Working through edits to a nanobody against 7,8-dihydroneopterin aldolase

The target is 7,8-dihydroneopterin aldolase, a bacterial enzyme, and the binder is a nanobody; residues in each are numbered in order along the chain shown.

Target sequence: MTKARRLGARPAEAQDEILIQGIRIPCALGVTATERKMRRPVLVDLELGLDLERAGITDRLSDTVDYGAVYQVVEEVANQRDYRLVESLCEEIIEAIFDAFPVDEIQITARKFAPLAGSVEHTGVRLRRYRSV
Starting nanobody sequence, the first running best: QVQLQESGGGLVQAGGSLRLSCAASGTIVSDYNMGWYRQAPGKQREWVAGITNKGSITYADFVKGRFTISRDNAKNTVFLQMNSLKPEDTAVYYCNRYLTVGLIQYRPWGKGTQVTVSS

Backbone model:
């Protein structure tokens, strides 16, 4: 079998991830003021790329990223201001996480429910970003 | 693009006063927590004062009532009134947006404004 022919642990392609899924945040989000006042929940999923080998060996929180701390950052960013576009919310969440935590890569998926009642159940975006050096 | 322009620094004798301004573009200062920071040569940048998007104000302990942060939302500008200046206040002063969680600082930074306090 060809598994032995995989390039070894090339960090960027085989990077471990922390999953924080199903974050539900009421948010002032939408193009119209009426929509923003409703503060409907936005569902956010995060995949945070970093090397988790040391944390797996040491069993110490200091060797990984505390997902509770990540959640608090997401909540503050989401509640800090009004957002017209979910893309803008996601970009600010990504920027804040890169600034606060030693992660190398972030994928965010954010969904709005019922933006087109009767036609579409939800819409959303998925962004992937890598830490700039 | 967010741009922050600090001004109002200069040379002043100990005991003097300066008023720093931070004009922002590409962002609305009332949407964010806004803070003043300073960096002396060879030292790490340190937080000086903050005003939250909801208007709550906090100061670093070394301020001891000498500085006052404020903002003018109509001008999209944040101020730092500095009184009773001491030589140890000599630094480049910056404004920035921040998150209260972990005092996380946004990008970009402005060029800063030099404050020099002579003895």
């Amino acid at each position: 079998m060809t598994k032995a022919r995989r390039l070894g642990a090339r960090p960027a392609e085989a990077q471990d991830e922390i999953l924080i899924q199903g974050i539900r945040i009421p948010c002032a989000l939408g193009v119209t003021a009426t929509e923003r006042k409703m503060r409907r929940p936005v569902l956010v999923d995060l995949e945070l790329g970093l090397d988790l080998e040391r944390a797996g060996i040491t069993d110490r929180l200091s060797d990984t990223v505390d997902y509770g701390a990540v959640y608090q950052v997401v909540e503050e960013v989401a509640n800090q201001r009004d957002y017209r576009l979910v893309e803008s919310l996601c970009e600010e969440i990504i920027e804040a996480i890169f600034d606060a935590f030693p992660v190398d890569e972030i994928q965010i998926t954010a969904r709005k429910f019922a933006p087109l009642a009767g036609s579409v159940e939800h819409t959303g975006v998925r962004l992937r970003r890598y830490r700039s050096v | 693009q967010v741009q922050l322009q600090e001004s109002g620094g200069g040379l002043v004798q100990a005991g003097g006063s300066l008023r720093l301004s931070c004009a922002a573009s590409g962002t609305i200062v009332s949407d964010y927590n806004m803070g003043w920071y300073r960096q002396a040569p060879g030292k790490q940048r340190e937080w000086v004062a903050g005003i939250t998007n909801k208007g709550s104000i906090t100061y670093a302990d070394f301020v001891k009532g000498r500085f006052t942060i404020s903002r003018d939302n109509a001008k999209n500008t944040v101020f730092l009134q500095m009184n009773s200046l001491k030589p140890e206040d000599t630094a480049v002063y910056y404004c920035n947006r921040y998150l209260t969680v972990g005092l996380i600082q946004y990008r970009p930074w402005g060029k800063g404004t030099q404050v020099t306090v002579s003895s």

Nothing here has been tested at the bench: the structures and every effect on binding are a model's predictions.

Q: I am working through a panel of designs and would appreciate your view: does tyrosine in place of Gly102, in the binder's CDR3 loop, make it stick better to the target?
A: No, predicted binding stays roughly where it was, and the starting design remains the running best. Gly102 has no steady contact with the target. Tyr102 does gain one, lying against the target's Ala69, a small residue on a helix. Elsewhere, the binder's Arg107 now sits close to the target's Arg131, and two like charges near each other may offset what the new ring brings.

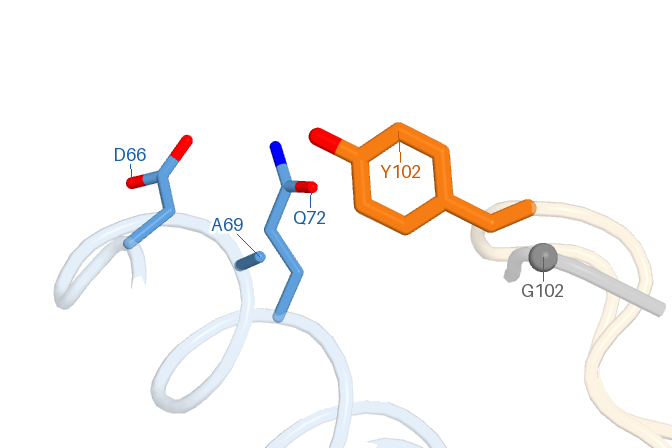
Close-up of tyrosine in place of the binder's Gly102, with the old side chain gray, the new one orange, and the target's Asp66, Ala69 and Gln72 blue. The close-ups each come from a single predicted structure, whose polar contacts are dashed; a bond that most other predictions lack is treated as absent in the text.

Q: Is a double edit, phenylalanine in place of Asp31 in CDR1 and valine in place of Tyr106 in CDR3, likely to strengthen binding?
A: No, it probably weakens it by a wide margin, so the variant is set aside. In the running best, Asp31 rests against the target's Arg81, and Tyr106 hydrogen-bonds to the target's Gln80. The model cannot place either new side chain reliably. Phenylalanine gives up a negative charge near Arg81, and valine cannot make a side-chain hydrogen bond, so either loss may contribute. The pair does not show which matters more.

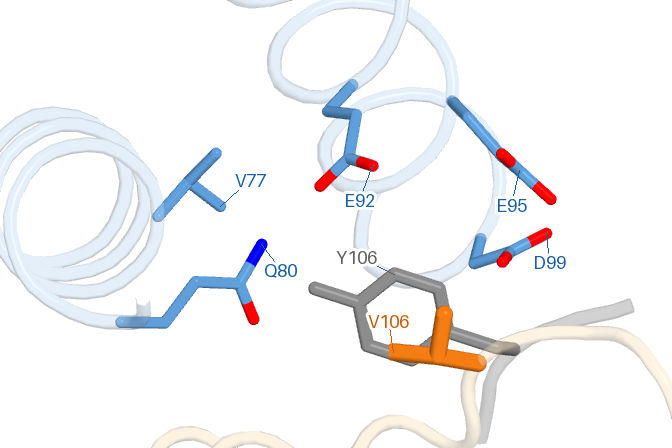
Close-up of valine in place of the binder's Tyr106, with the target's Val77, Gln80, Glu92, Glu95 and Asp99.

Q: How would leucine in place of Val101, together with histidine in place of Arg107, both in CDR3, change the binder's engagement with the target?
A: The prediction is that it weakens engagement severely, and the running best is unchanged. Val101 packs against the target's Gln72, Val73 and Glu76, and its backbone hydrogen-bonds to Glu76. Arg107 forms a salt bridge with the target's Asp99. Neither replacement has a dependable modelled position. Histidine is a less certain positive charge than arginine, which may cost something beside Asp99, but the leucine came along with it and could be equally to blame.

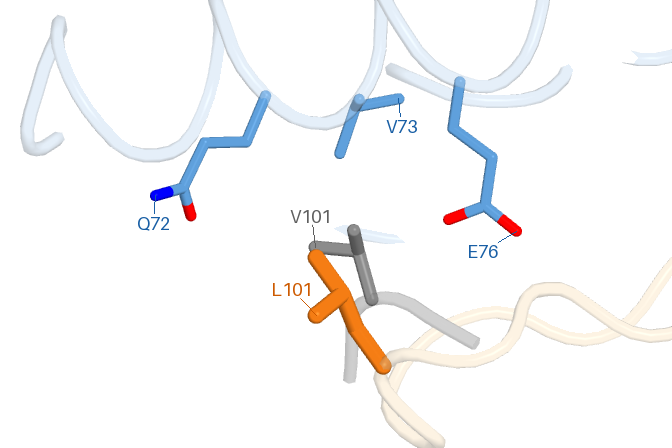
Close-up of leucine in place of the binder's Val101, laid onto the earlier design's pose, with the target's Gln72, Val73 and Glu76.

Q: Does the binder stick better with histidine in place of Asn53 in CDR2 and tyrosine in place of Leu99 in CDR3?
A: No, the model expects much worse binding, and the variant is not kept. The side chain of Asn53 hydrogen-bonds to the backbone of the target's Gln80, while Leu99 packs on Glu76 and Val77 of the target. After the edits, neither position has a trustworthy pose. Both new side chains are bulkier than the old ones, so crowding is a possible reason, though the two effects cannot be separated here.

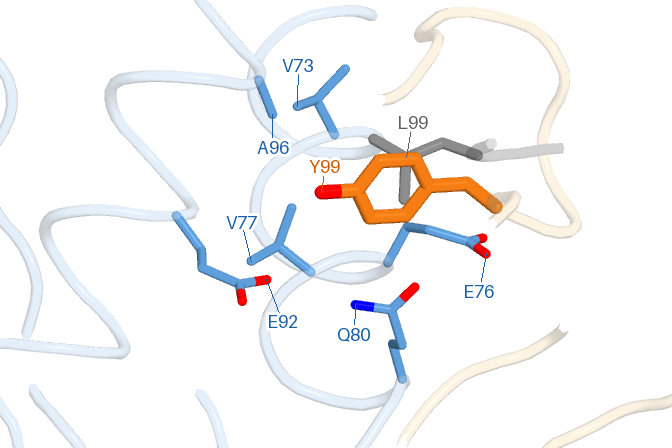
Close-up of tyrosine in place of the binder's Leu99, with the target's Val73, Glu76, Val77, Gln80, Glu92 and Ala96.

Q: Is serine in place of Asn53, in CDR2, likely to strengthen binding?
A: No, it is probably neutral, and the starting design is still the running best. Serine is smaller than asparagine but also polar, and its side chain keeps the hydrogen bond to the backbone of the target's Gln80. Keeping that bond is a likely reason so little changes.

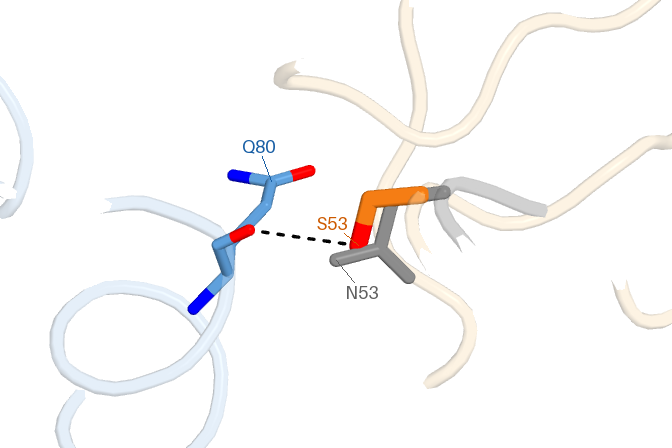
Close-up of serine in place of the binder's Asn53, with the target's Gln80.

Q: How would two phenylalanines in CDR3, one in place of Ile104 and one in place of Tyr106, change engagement with the target?
A: They are predicted to weaken it, plainly though not drastically, and the variant is dropped. Ile104 packs on the target's Ala100, and Tyr106 hydrogen-bonds to the target's Gln80. Neither phenylalanine settles into a reliable position. At 106 the edit removes only the tyrosine's hydroxyl, so the lost polar contact may matter, but the change at 104 could also account for the result.

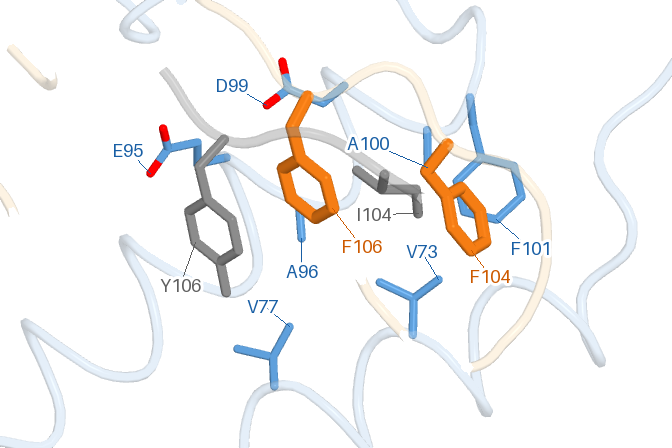
Close-up of phenylalanine in place of the binder's Ile104 and Tyr106, with the target's Val73, Val77, Glu95, Ala96, Asp99, Ala100 and Phe101.

Q: Does tryptophan in place of Asp31 in CDR1, paired with leucine in place of Gly102 in CDR3, improve binding?
A: Yes, binding is predicted to improve, and this variant becomes the running best. Trp31 still lies against the target's Arg81, as Asp31 did, but now with a broad aromatic surface instead of a negative charge. Leu102 makes only a marginal contact with the target's Ala69, and the binder's Tyr32 no longer packs on Arg81. The larger surface over Arg81 is a plausible source of the gain, although the leucine's share is unknown.

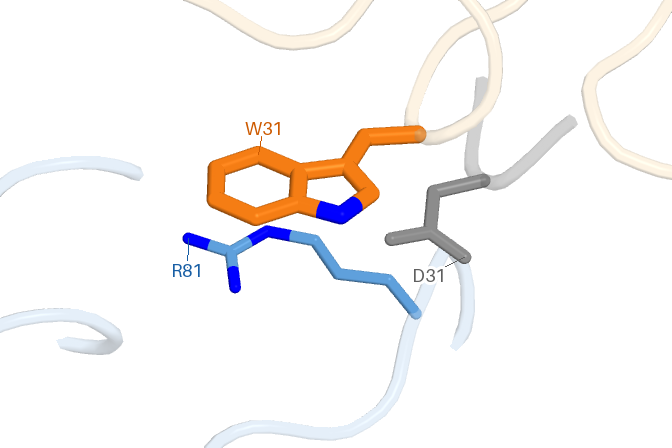
Close-up of tryptophan in place of the binder's Asp31, with the target's Arg81.

Q: Is the combination of serine in place of Asn53 in CDR2 and lysine in place of Arg107 in CDR3 likely to strengthen binding?
A: Yes, likely, and the variant is carried forward as the running best. Ser53 keeps the side-chain hydrogen bond to the backbone of the target's Gln80 and now packs on that residue too. Position 107 hydrogen-bonds to the target's Asp99 through its backbone both before and after. Tyr106 gains packing on the target's Ala96, while Tyr32 loses its packing on Gln80. The same serine was about neutral alone in the starting design, so the lysine may well contribute, but the contacts do not show how.

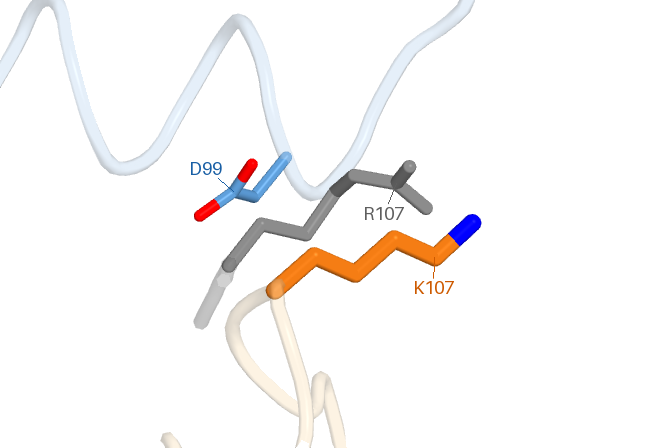
Close-up of lysine in place of the binder's Arg107, with the target's Asp99.

Q: How would threonine in place of Asn33 in CDR1, along with leucine in place of Tyr98 in CDR3, change engagement?
A: It is expected to weaken engagement greatly, so the running best stands. Asn33 hydrogen-bonds to the target's Glu76; Thr33 loses that bond and only grazes Gln80. Position 98 has slight contact with the target either way. Val101 picks up packing on Glu76, but Leu99 loses its packing on Val77. The missing hydrogen bond is the clearest candidate for the damage, without being proven by a paired edit.

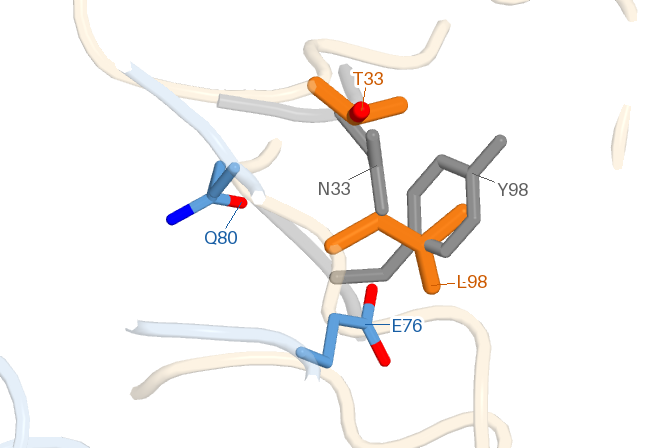
Close-up of threonine in place of the binder's Asn33 and leucine in place of its Tyr98, with the target's Glu76 and Gln80.

Q: Does the binder hold on better with arginine in place of Leu99 and glutamate in place of Val101, both in CDR3?
A: No, predicted binding becomes far worse, and the variant is rejected. Leu99 packs on the target's Glu76 and Val77, and Val101 on Gln72 and Val73, with a backbone hydrogen bond to Glu76. Neither charged replacement finds a well-defined place. Putting charges where greasy side chains had packed is a likely problem, but the pair leaves their separate costs open.

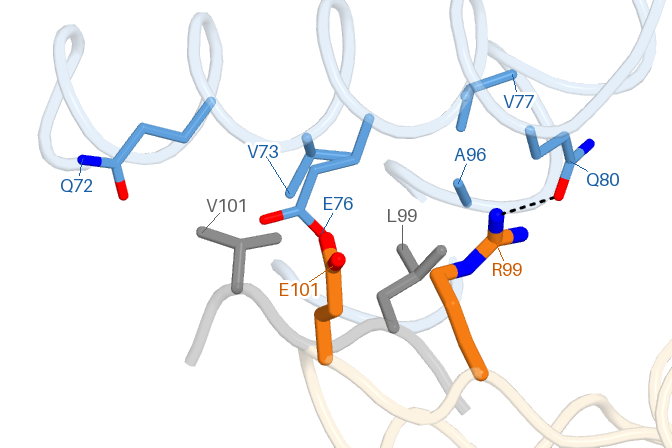
Close-up of arginine in place of the binder's Leu99 and glutamate in place of its Val101, with the target's Gln72, Val73, Glu76, Val77, Gln80 and Ala96.

Q: Is arginine in place of Tyr32, in CDR1, likely to strengthen binding?
A: No, it probably weakens it, and the running best stays. Tyr32 both hydrogen-bonds to and packs on the target's Glu92. Arg32 forms a salt bridge with Glu92 instead, and Val101 gains packing on Glu76, but the backbone hydrogen bond from Lys107 to the target's Asp99 disappears. Because this edit was made alone, the predicted loss belongs to it: here, an opposite charge does not seem to make up for the aromatic ring.

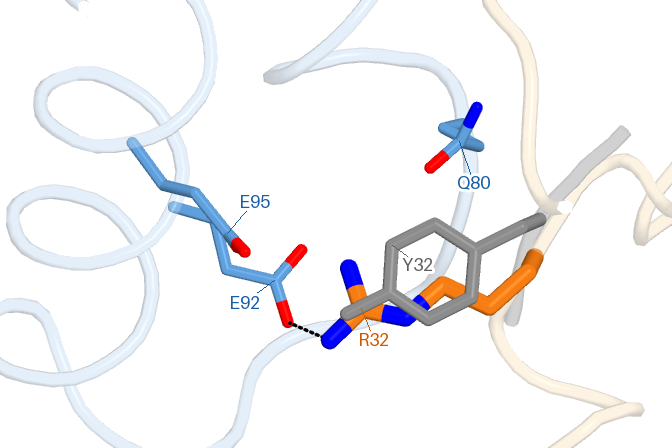
Close-up of arginine in place of the binder's Tyr32, with the target's Gln80, Glu92 and Glu95.

Q: How would serine in place of Thr100 and aspartate in place of Tyr106, both in CDR3, change the binder's engagement?
A: The model sees a large loss of engagement, and the variant goes no further. Ser100 keeps both of Thr100's hydrogen bonds to the target's Glu76, one of them from the backbone. Tyr106 had packed on the target's Glu95 and Ala96, whereas Asp106 has only a faint contact with Asp99. Lys107 also loses its backbone hydrogen bond to Asp99. An added negative charge in this acidic neighborhood probably hurts, which points suspicion at position 106 without clearing position 100.

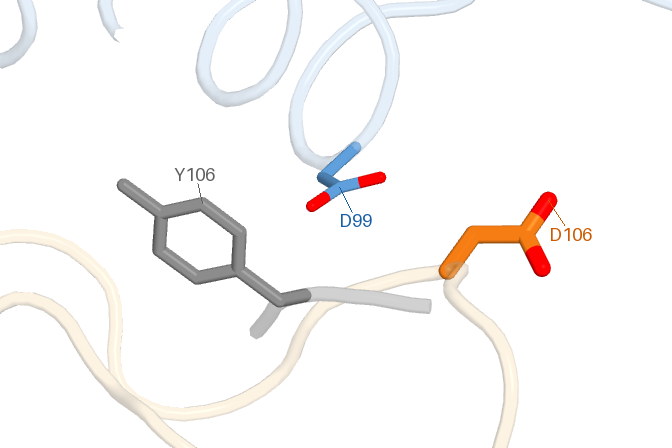
Close-up of aspartate in place of the binder's Tyr106, with the old binder laid onto the new pose and the target's Asp99 shown.

Q: Does aspartate in place of Trp31, in CDR1, improve binding?
A: No, it is predicted to make binding much worse, and Trp31 stays in the running best. Asp31 still contacts the target's Arg81, and Tyr32 even gains packing on Gln80 and Arg81 and a hydrogen bond to Arg81. Only Tyr106's packing on Ala96 is lost. The listed contacts therefore do not explain so large a drop; the loss of tryptophan's broad surface is a reasonable guess.

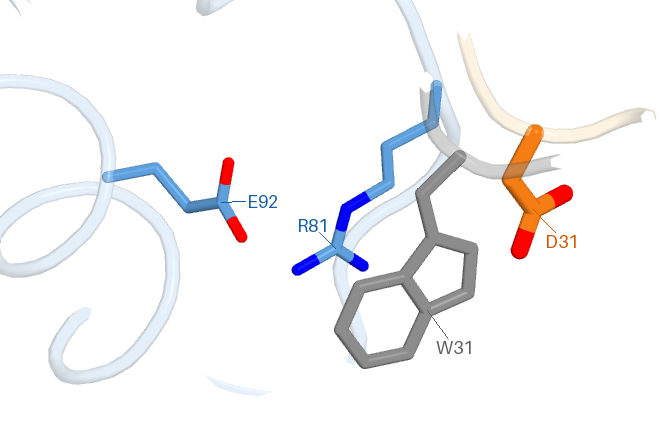
Close-up of aspartate in place of the binder's Trp31, with the target's Arg81 and Glu92.

Q: Is tyrosine in place of Val101, in CDR3, likely to strengthen binding?
A: Yes, likely, and this variant becomes the running best. Tyr101 keeps Val101's packing on the target's Gln72 and Val73 and its backbone hydrogen bond to Glu76, and it adds packing on Ala69. Leu99 gives up its packing on Val77. The edit stands alone, so the predicted gain is its own, probably because the larger ring covers more of the helix surface.

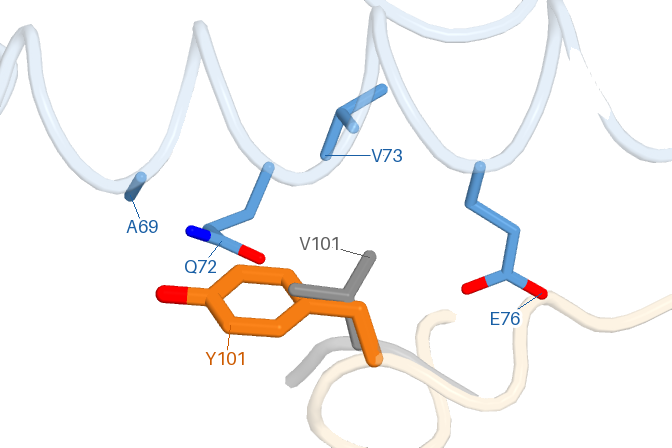
Close-up of tyrosine in place of the binder's Val101, with the target's Ala69, Gln72, Val73 and Glu76.

Q: How would tyrosine in place of Leu102 and arginine in place of Lys107, both in CDR3, change engagement with the target?
A: They are predicted to weaken it sharply, so the running best is kept. Leu102 has no steady contact to lose, while Lys107 hydrogen-bonds to the target's Asp99 through its backbone. Neither new side chain is placed with confidence. Arginine keeps the positive charge, so charge alone does not account for the drop, and the contacts do not reveal which edit causes it.

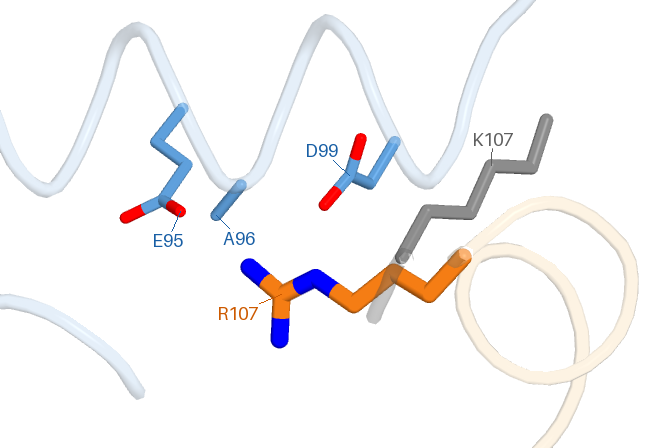
Close-up of arginine in place of the binder's Lys107, laid onto the earlier design's pose, with the target's Glu95, Ala96 and Asp99.

The overall best is therefore the variant with Trp31, Ser53, Tyr101, Leu102 and Lys107. It is predicted to bind far better than the starting design, though its modelled interface earns only moderate confidence.

Final nanobody sequence: QVQLQESGGGLVQAGGSLRLSCAASGTIVSWYNMGWYRQAPGKQREWVAGITSKGSITYADFVKGRFTISRDNAKNTVFLQMNSLKPEDTAVYYCNRYLTYLLIQYKPWGKGTQVTVSS

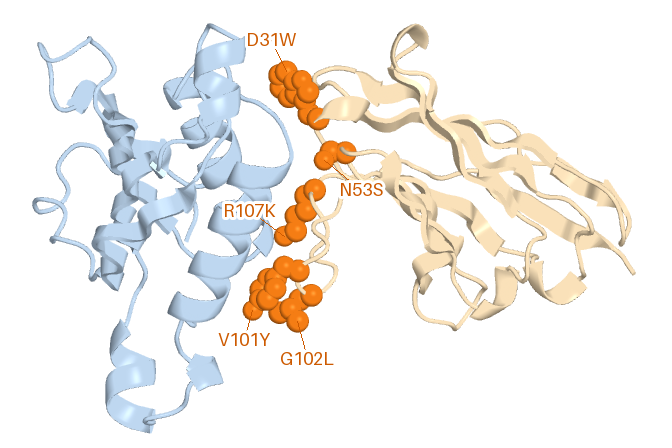
The whole final complex, with the target pale blue, the binder pale orange, and the side chains that differ from the start shown as orange spheres.

What does this target want from a binder? The predictions favor a mostly helical surface being met by aromatic and greasy side chains, with a few well-placed polar ones. In CDR1, they favor a broad tryptophan at 31 over Arg81, tyrosine at 32 against Glu92, and asparagine at 33 bonding to Glu76, though the evidence at 33 comes from a double edit. In CDR2, a small polar residue at 53 suffices to reach the backbone of Gln80. In CDR3, tyrosine at 101 is favored along Ala69, Gln72 and Val73. Leucine at 99, isoleucine at 104 and tyrosine at 106 look worth keeping, since every change tried there scored worse, always alongside another edit. Lysine at 107, near Asp99, appears in the best design, but its own effect was never isolated; the same holds for leucine at 102. The predictions advise against charged residues at 99 and 101, acid at 106, and trading the aromatic rings at 31 and 32 for charge.